Q: What surface does this antibody Fv cover? Its target is a cytochrome b5 heme-binding domain-containing protein from Flustrina.

Target: MQAVSERLFSRKEVSQHCEPHSCWVVVNNTVYDLTEFIYKHPAGEDMILEHAGLDCTSVFQDVGHSKNARNLLAKYKIGLLTEEERTSTVQT

Starting antibody: VH: EVQLVESGGGLVQPGGSLRLSCAASGFTFSKHYMNWVRQAPGKGLEWVSYISGSGLFIYYADSVKGRFTISRDNAKNSLYLQMNSLRAEDTAVYYCARFPNIFDSRNKEAHWGQGTLVTVSS VL: DIQLTQSPSSLSASVGDRVTITCQASQDILRILNWYQQKPGKAPKLLIYDADSLQTGVPSRFSGSGSGTDFTFTISSLQPEDIATYYCQQGGISPSVTFGGGTKVEIK

This is the structural model for those sequences.
Amino acid sequence: MQAVSERLFSRKEVSQHCEPHSCWVVVNNTVYDLTEFIYKHPAGEDMILEHAGLDCTSVFQDVGHSKNARNLLAKYKIGLLTEEERTSTVQT
Amino acid sequence: EVQLVESGGGLVQPGGSLRLSCAASGFTFSKHYMNWVRQAPGKGLEWVSYISGSGLFIYYADSVKGRFTISRDNAKNSLYLQMNSLRAEDTAVYYCARFPNIFDSRNKEAHWGQGTLVTVSS
Amino acid sequence: DIQLTQSPSSLSASVGDRVTITCQASQDILRILNWYQQKPGKAPKLLIYDADSLQTGVPSRFSGSGSGTDFTFTISSLQPEDIATYYCQQGGISPSVTFGGGTKVEIK
């Protein structure tokens, strides 16, 4: 696999994208641009707009574990949170 | 308990208009996208339209686009379907429905009203 | 626009038989497919969501499987109260919602 440099975003930068015309979210330390998503996948638009510019990992927990949701969102990934702002994954 | 109750069906001539209503209770109506689905006598289910909880996102089946208008009043917990330029093929039982939401882990239920009959005949 | 082709359109089976209904999507819909039961004169009832998840209160003889374009709904042992029409439904991949044409299940 060829390494591709991931673009890094702060939570402050993500928070600036909180409207229907520019809608970003954080899920599991990953930043998604869901602006086009909400017009293509209407079942999710209210939940996504409610959390636009925010971290919605907890609301997306089933989505983040569901193969349906992960596959659907993967197209819209734009980068990761900066390392210092990431939340830890619990390992057991 | 979730309840959806449709009203406003009846007999109407081709080219006429009719407005359907759906009264919702037992859930936070404003948080759920809502649908109209119709079923012609002896036929299958046909989705008609949907509106997001906020009302910002509205979609129609091609068969009704330009003739029907979906709307909601979240203060009254009510969903509406304005039907204009009615045709004989619009004859059906019309259901108000809430479908499972794949993006909300807390919302995997479906709820349907009992339907209201619209008959378009001369 | 996503089409769902449901087969067969009708079937007759004996009590206790295994019944299988298929639903084929015109494009990949992941596992975003629901199954409904509709009895005459009644509104549809959700049985299976997300292809294979059984709704609360639905008997375990009902099951679903599949992903992508090919989906299967199964009644492991047909009961008299299972006489109904069954519909597959998709929504969430495109702006529109689609139902299959339905499968009418009768007892021989």

A: It covers short helices and their connecting loops, mixing hydrophobic and acidic side chains. All structures and binding outcomes here are computed, not measured. Numbering runs sequentially along each chain.

Q: Take heavy-chain Ile102Val with light-chain Leu30Gly. Ile102 grazes target Leu72, and Leu30 rests against it. True or false: predicted binding stays about equal?

A: False; it is predicted to be worse. No reliable pose emerges, but trimming both side chains may uncover Leu72.

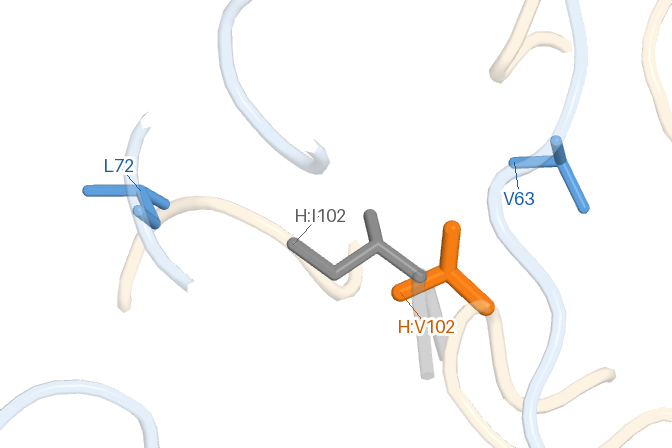
Heavy-chain Ile102Val, old side chain gray and new orange, with target Val63 and Leu72 in blue. The close-ups each come from a single predicted structure, whose polar contacts are dashed; a bond that most other predictions lack is treated as absent in the text.

Q: Heavy-chain Tyr50 hydrogen-bonds to target Pro42 and Glu45, while heavy-chain Phe103 touches target Phe37, His41, Ala43, Gly44 and Leu72. Does Tyr50Phe/Phe103Leu, with light-chain Leu30Met beside Leu72, impair modelled binding?

A: No, predicted binding is intact. Phe50 loses those bonds but touches Pro42 and Ala43, Leu103 meets target Phe37, Ile48, Phe60 and Ala69, and Met30 meets target Asn71 and Leu72. Hydrophobic packing may offset the lost bonds. The starting design stays.

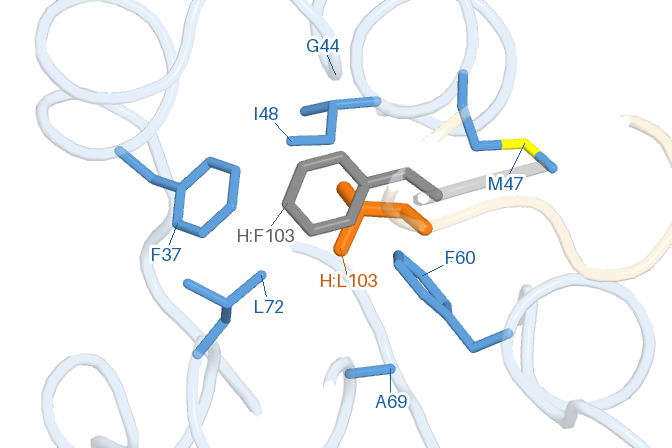
Heavy-chain Phe103Leu with target Phe37, Ile48, Phe60 and Ala69.

Q: Would computed binding be better or worse after heavy-chain Tyr50Val/Phe103Gly, removing those rings from target Pro42 and Phe37?

A: Far worse, by prediction. The pose is uncertain, but such small replacements probably leave hydrophobic surface unfilled.

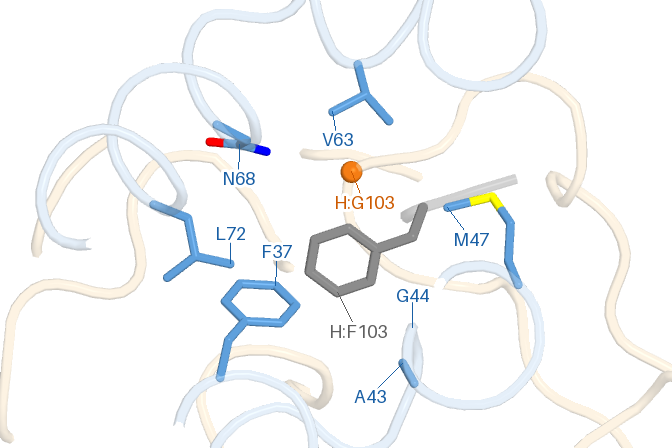
Heavy-chain Phe103Gly, overlaid on the earlier pose, with target Phe37, Ala43 and Leu72.

Q: Heavy-chain Ser54 hydrogen-bonds to target Asp46, Phe57 covers target Ile38, Tyr39, Glu45 and Leu49, and Ser105 brushes target Asp62. Is Ser54Pro/Phe57Leu/Ser105Arg expected to bind about equally?

A: No, it is predicted to bind worse. Its contacts are unresolved, though proline lacks serine's hydrogen-bond donors, which could contribute.

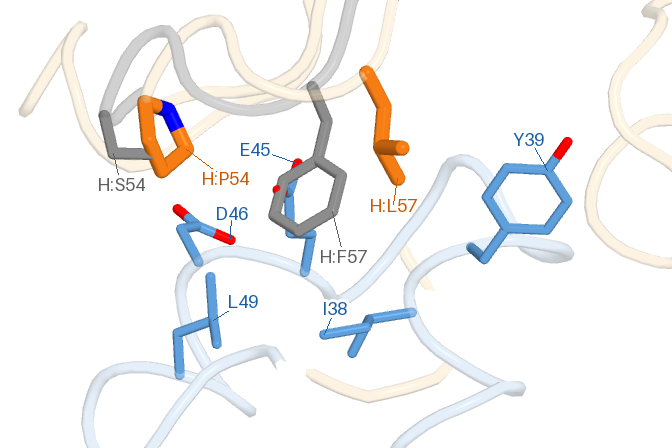
Heavy-chain Ser54Pro/Phe57Leu with target Ile38, Tyr39 and Asp46.

Q: Does heavy-chain Gly53Arg/Asn101Val with light-chain Asp50Ser impair modelled binding? Gly53 and Asn101 hydrogen-bond to target Asp46 and Ala43 respectively; Asp50 skims target Asn68.

A: Yes, predicted binding falls sharply. Valine cannot make asparagine's side-chain bond, but there is no dependable pose, and no mutation can be singled out.

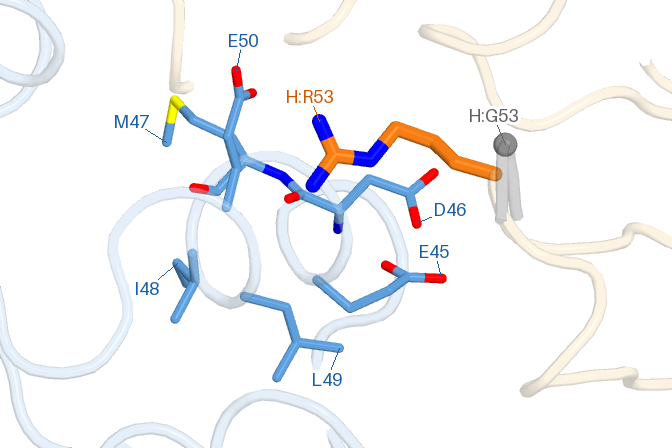
Heavy-chain Gly53Arg, overlaid on the earlier pose, with target Glu45 and Asp46.

Q: Better or worse after heavy-chain Ser52Asn/Asn101Tyr with light-chain Leu30Ala? The originals touch target Glu45, Ala43 and Leu72, respectively.

A: Worse, in the prediction, with no settled pose. Larger residues might crowd the target loop, while alanine offers Leu72 less surface.

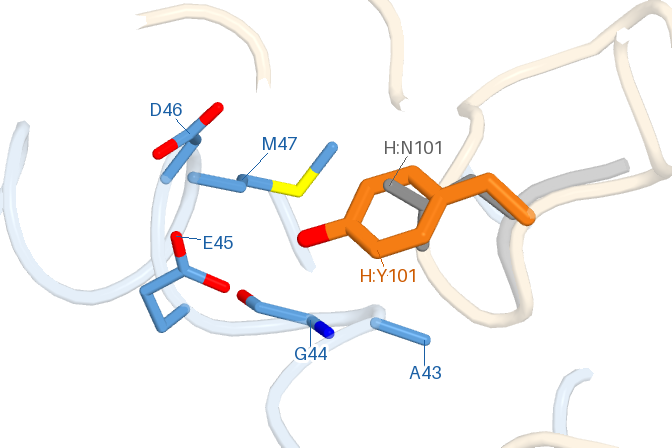
Heavy-chain Asn101Tyr with target Ala43, Gly44 and Glu45.

Q: Heavy-chain Asp104 has no consistent target contact. True or false: Asp104Gln is predicted to bind about as well?

A: False; it is expected to bind worse. Contacts do not explain this, though aspartate might help shape its own loop.

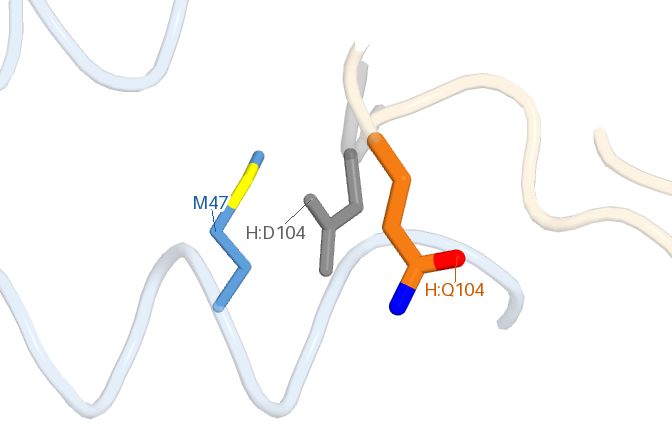
Heavy-chain Asp104Gln, overlaid on the earlier pose, with target Met47.

Q: Does heavy-chain Ile102Glu/Phe103Pro, replacing residues that face target Leu72 and Phe37, impair predicted binding?

A: Yes, severely in the model, leaving the pose unclear. A charge and a backbone constraint probably suit this hydrophobic patch poorly.

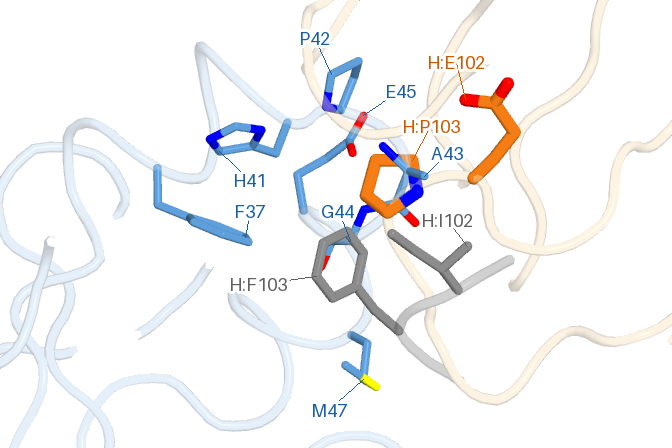
Heavy-chain Ile102Glu/Phe103Pro, overlaid on the earlier pose, with target Phe37, Ala43 and Met47.

Q: Would heavy-chain Phe57Tyr/Asp104Phe help or hurt? Phe57 lies against target Ile38 and Tyr39; Asp104 has no steady partner.

A: It hurts predicted binding. New contacts are uncertain, but replacing Asp104 alone also hurts, so tyrosine need not be responsible.

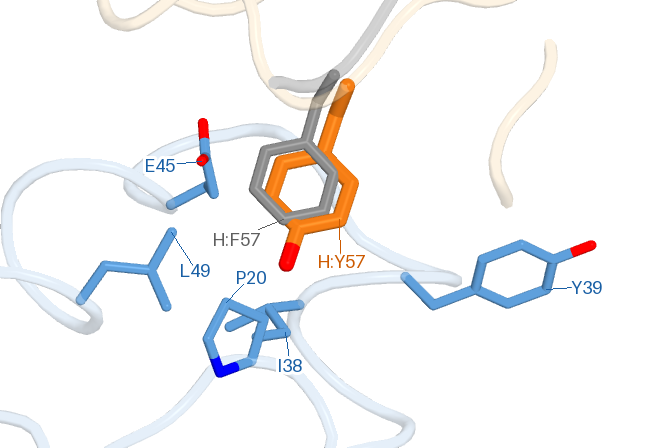
Heavy-chain Phe57Tyr with target Ile38, Tyr39 and Leu49.

Q: Heavy-chain Gly53 bonds through its backbone to target Asp46. True or false: Gly53Lys is expected to bind about equally?

A: False; predicted binding improves, making this the best design so far. Lysine keeps the bond and lies against Asp46, plausibly helped by opposite charges, although heavy-chain Asn101 loses contact with target Ala43.

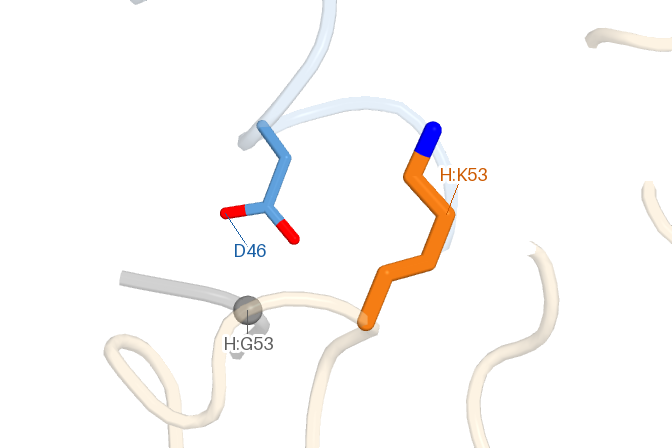
Heavy-chain Gly53Lys with target Asp46.

Q: With Lys53 carried forward, heavy-chain Ile102 makes a backbone hydrogen bond to target Ser66. Does Ile102Val alone impair predicted binding?

A: Yes, computed binding weakens, without a clear pose. Valine has the same backbone, so isoleucine's extra carbon may support packing or loop shape.

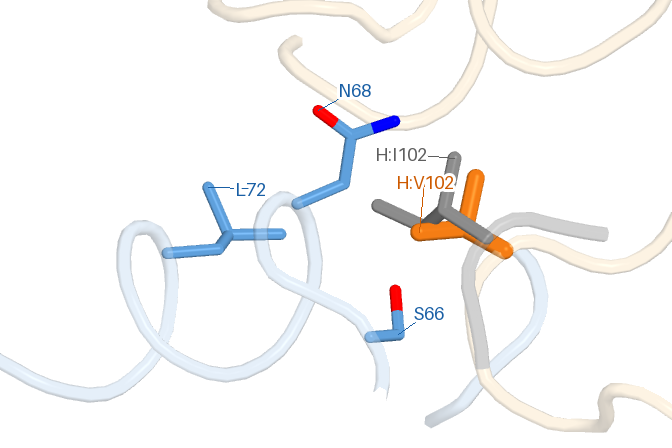
Heavy-chain Ile102Val with target Ser66, Asn68 and Leu72.

Q: Better or worse after heavy-chain Ser54Glu/Arg106Asn? Ser54 bonds to target Asp46; Arg106 grazes target Asp62 and Val63.

A: Much worse, as modelled. Contacts are unresolved, but adding negative charge and removing positive charge near target acids is probably unfavorable.

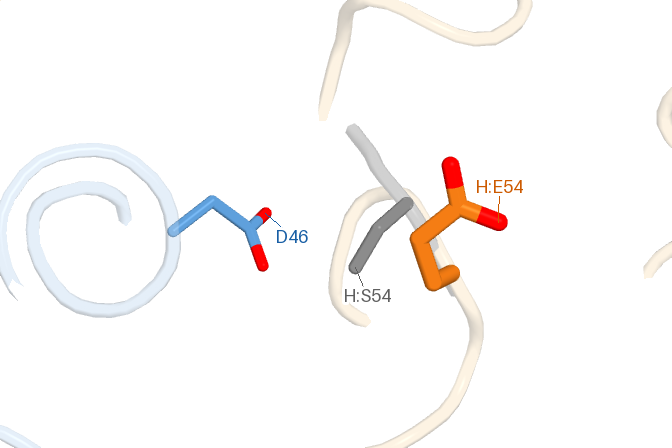
Heavy-chain Ser54Glu with target Asp46.

Q: Consider heavy-chain Phe103Leu with light-chain Ile32His/Ser94Trp. Phe103 now meets target Phe37, Ala43, Gly44 and Ala69, Ile32 meets target Asn68, and Ser94 skims target Lys40 and Pro42. About equal computed binding, true or false?

A: False; predicted binding is far worse, with no trustworthy pose. Leu103 is tolerated in another combination, which casts suspicion on the light-chain mutations without isolating them.

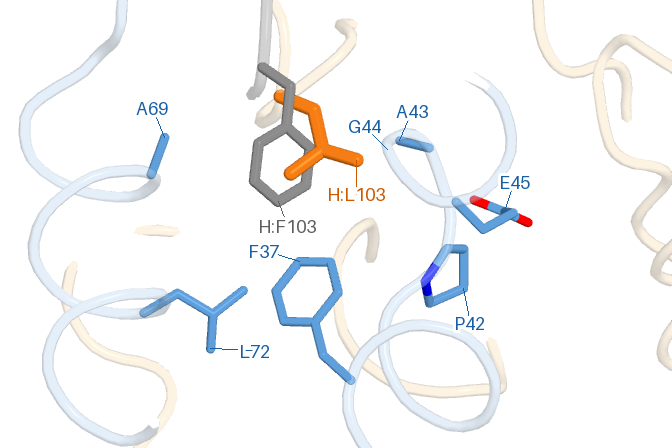
Heavy-chain Phe103Leu, overlaid on the earlier pose, with target Phe37, Ala43 and Ala69.

Q: Does heavy-chain Tyr50Trp/Phe57Asn with light-chain Asp50Phe impair modelled binding? Tyr50 bonds to target Ala43 and Glu45, Phe57 covers target Ile38 and Tyr39, and Asp50 now bonds to target Asn68.

A: Yes, the predicted loss is large. Placement is uncertain; crowding, reduced hydrophobic contact and lost hydrogen bonds could all contribute.

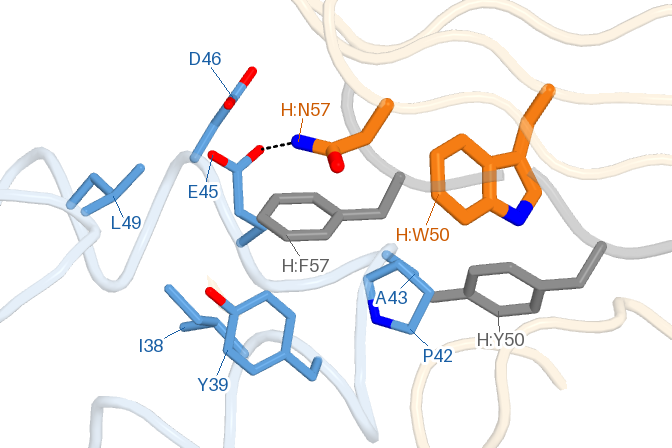
Heavy-chain Tyr50Trp/Phe57Asn with target Ile38, Tyr39, Pro42 and Glu45.

Q: Is heavy-chain Ser105Gly with light-chain Arg31Ser/Gly91Val predicted to bind better or worse? Ser105 bonds backbone to backbone with target Val63 and touches target Gly64. Arg31's backbone bonds to target Asn68; Gly91 has no steady contact.

A: Better, by prediction, and this becomes the best design so far. Both backbone bonds persist, the Gly64 contact goes, and Val91 gains no steady partner. The contacts leave the improvement unexplained.

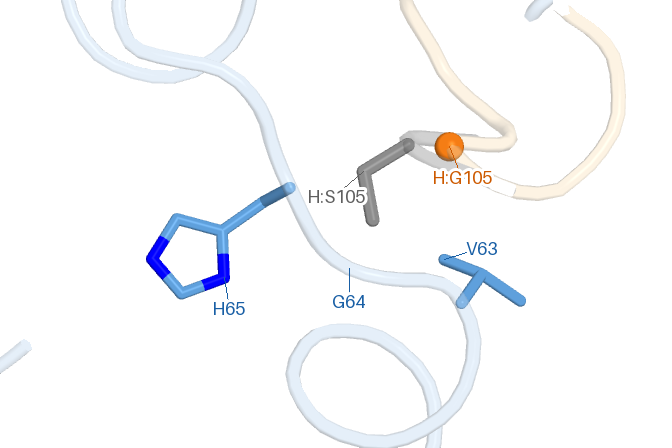
Heavy-chain Ser105Gly with target Val63, Gly64 and His65.

Q: From there, heavy-chain Gly105Ala with light-chain Ser31Glu changes the residues bonded to target Val63 and Asn68. True or false: predicted binding is about equal?

A: True, as computed, so neither is kept. Both bonds remain, and Glu31 adds a salt bridge to target Lys67, perhaps too exposed to water to add much.

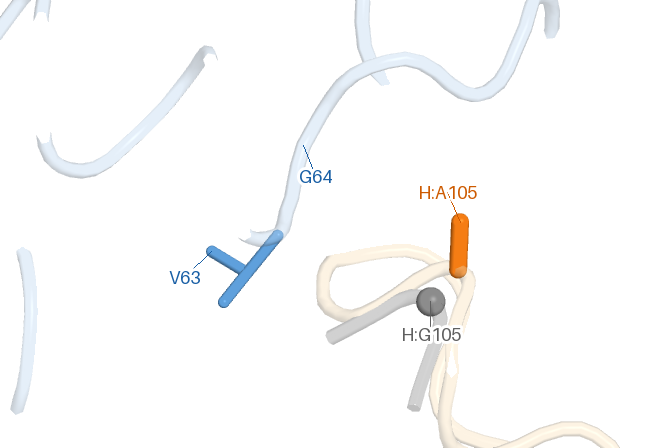
Heavy-chain Gly105Ala with target Val63 and Gly64.

Q: Does heavy-chain Tyr50His/Ser54Asp/Phe103Lys impair predicted binding? Tyr50 bonds to target Ala43 and Glu45, Ser54 bonds to target Asp46, and Phe103 covers the target's Phe37 patch.

A: Yes, modelled binding is far weaker, with no reliable pose. An acid beside Asp46 and a charge in the hydrophobic patch are both plausible costs.

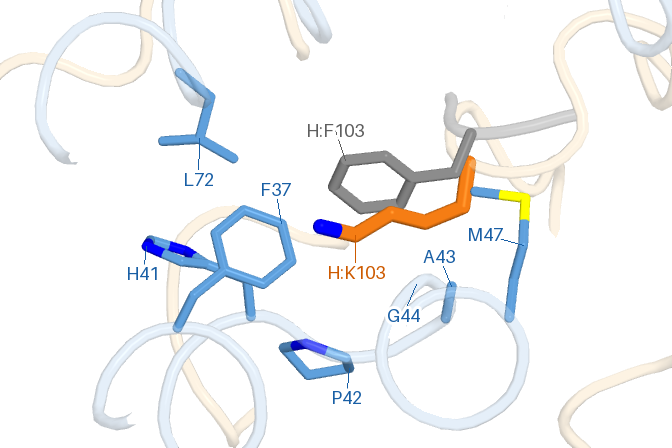
Heavy-chain Phe103Lys, overlaid on the earlier pose, with target Phe37, Met47 and Leu72.

Q: Better or worse after heavy-chain Lys53Gly/Phe57Ile? Lys53 contacts target Asp46, and Phe57 spans target Ile38, Tyr39, Glu45 and Leu49.

A: Better, in the prediction, and both are kept. Ile57 retains Ile38 and Tyr39, while Gly53's backbone bonds to Glu45. Heavy-chain Tyr50 loses its bonds to target Ala43 and Glu45, but heavy-chain Tyr33 now bonds to Ala43 and touches target Pro42 and Glu45. The smaller residues may let the loop settle differently.

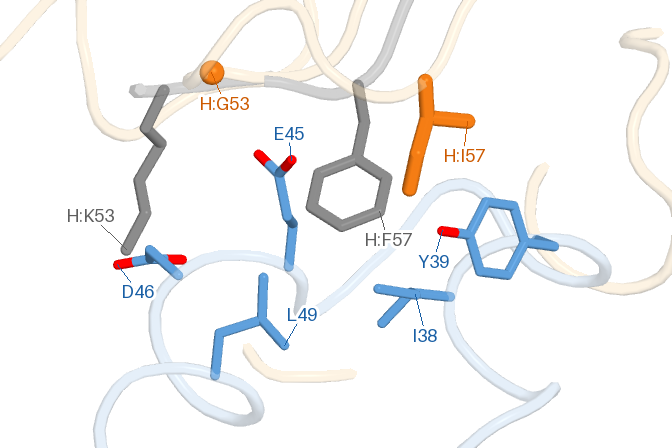
Heavy-chain Lys53Gly/Phe57Ile with target Ile38, Tyr39, Glu45 and Asp46.

Q: Which design is best overall?

A: That variant, which differs from the start by heavy-chain Phe57Ile/Ser105Gly and light-chain Arg31Ser/Gly91Val. It is predicted to bind far better than the start, with moderate confidence in its interface.

Its sequence: VH: EVQLVESGGGLVQPGGSLRLSCAASGFTFSKHYMNWVRQAPGKGLEWVSYISGSGLIIYYADSVKGRFTISRDNAKNSLYLQMNSLRAEDTAVYYCARFPNIFDGRNKEAHWGQGTLVTVSS VL: DIQLTQSPSSLSASVGDRVTITCQASQDILSILNWYQQKPGKAPKLLIYDADSLQTGVPSRFSGSGSGTDFTFTISSLQPEDIATYYCQQVGISPSVTFGGGTKVEIK

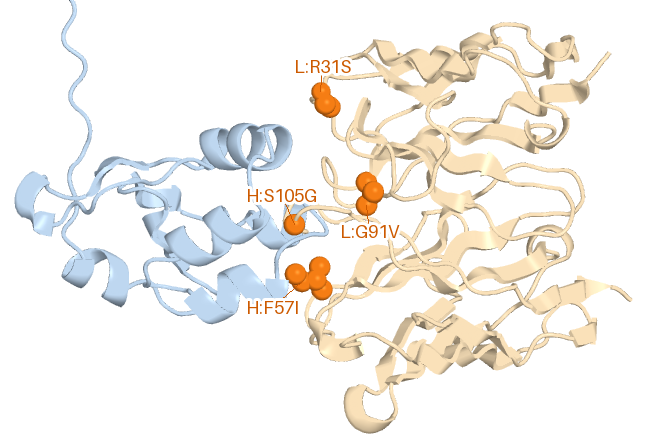
The final complex, target pale blue and antibody pale orange, with side chains that differ from the start as orange spheres.

Q: What does this target want from a binder?

A: The predictions favor a sizeable hydrophobic residue at heavy-chain 103, against target Phe37, Met47, Phe60, Ala69 and Leu73, with heavy-chain Ile102 and light-chain Leu30 covering target Leu72. Aromatic heavy-chain Tyr33 and Tyr50 meet target Pro42, and hydrophobic heavy-chain Ile57 meets target Ile38 and Tyr39.

They also favor small heavy-chain residues, Ser52, Gly53 and Ser54, hydrogen-bonding to target Glu45, although lysine at 53 helps in an earlier setting. Light-chain Ser31 and Asp50 bond to target Asn68, and the backbones of light-chain Gly92 and Ile93 bond to target His41.

Single mutations argue against heavy-chain Ile102Val and Asp104Gln. Combined mutations suggest, less directly, avoiding acids or proline at heavy-chain 54, glycine, proline or lysine at heavy-chain 103, and very small residues at light-chain 30.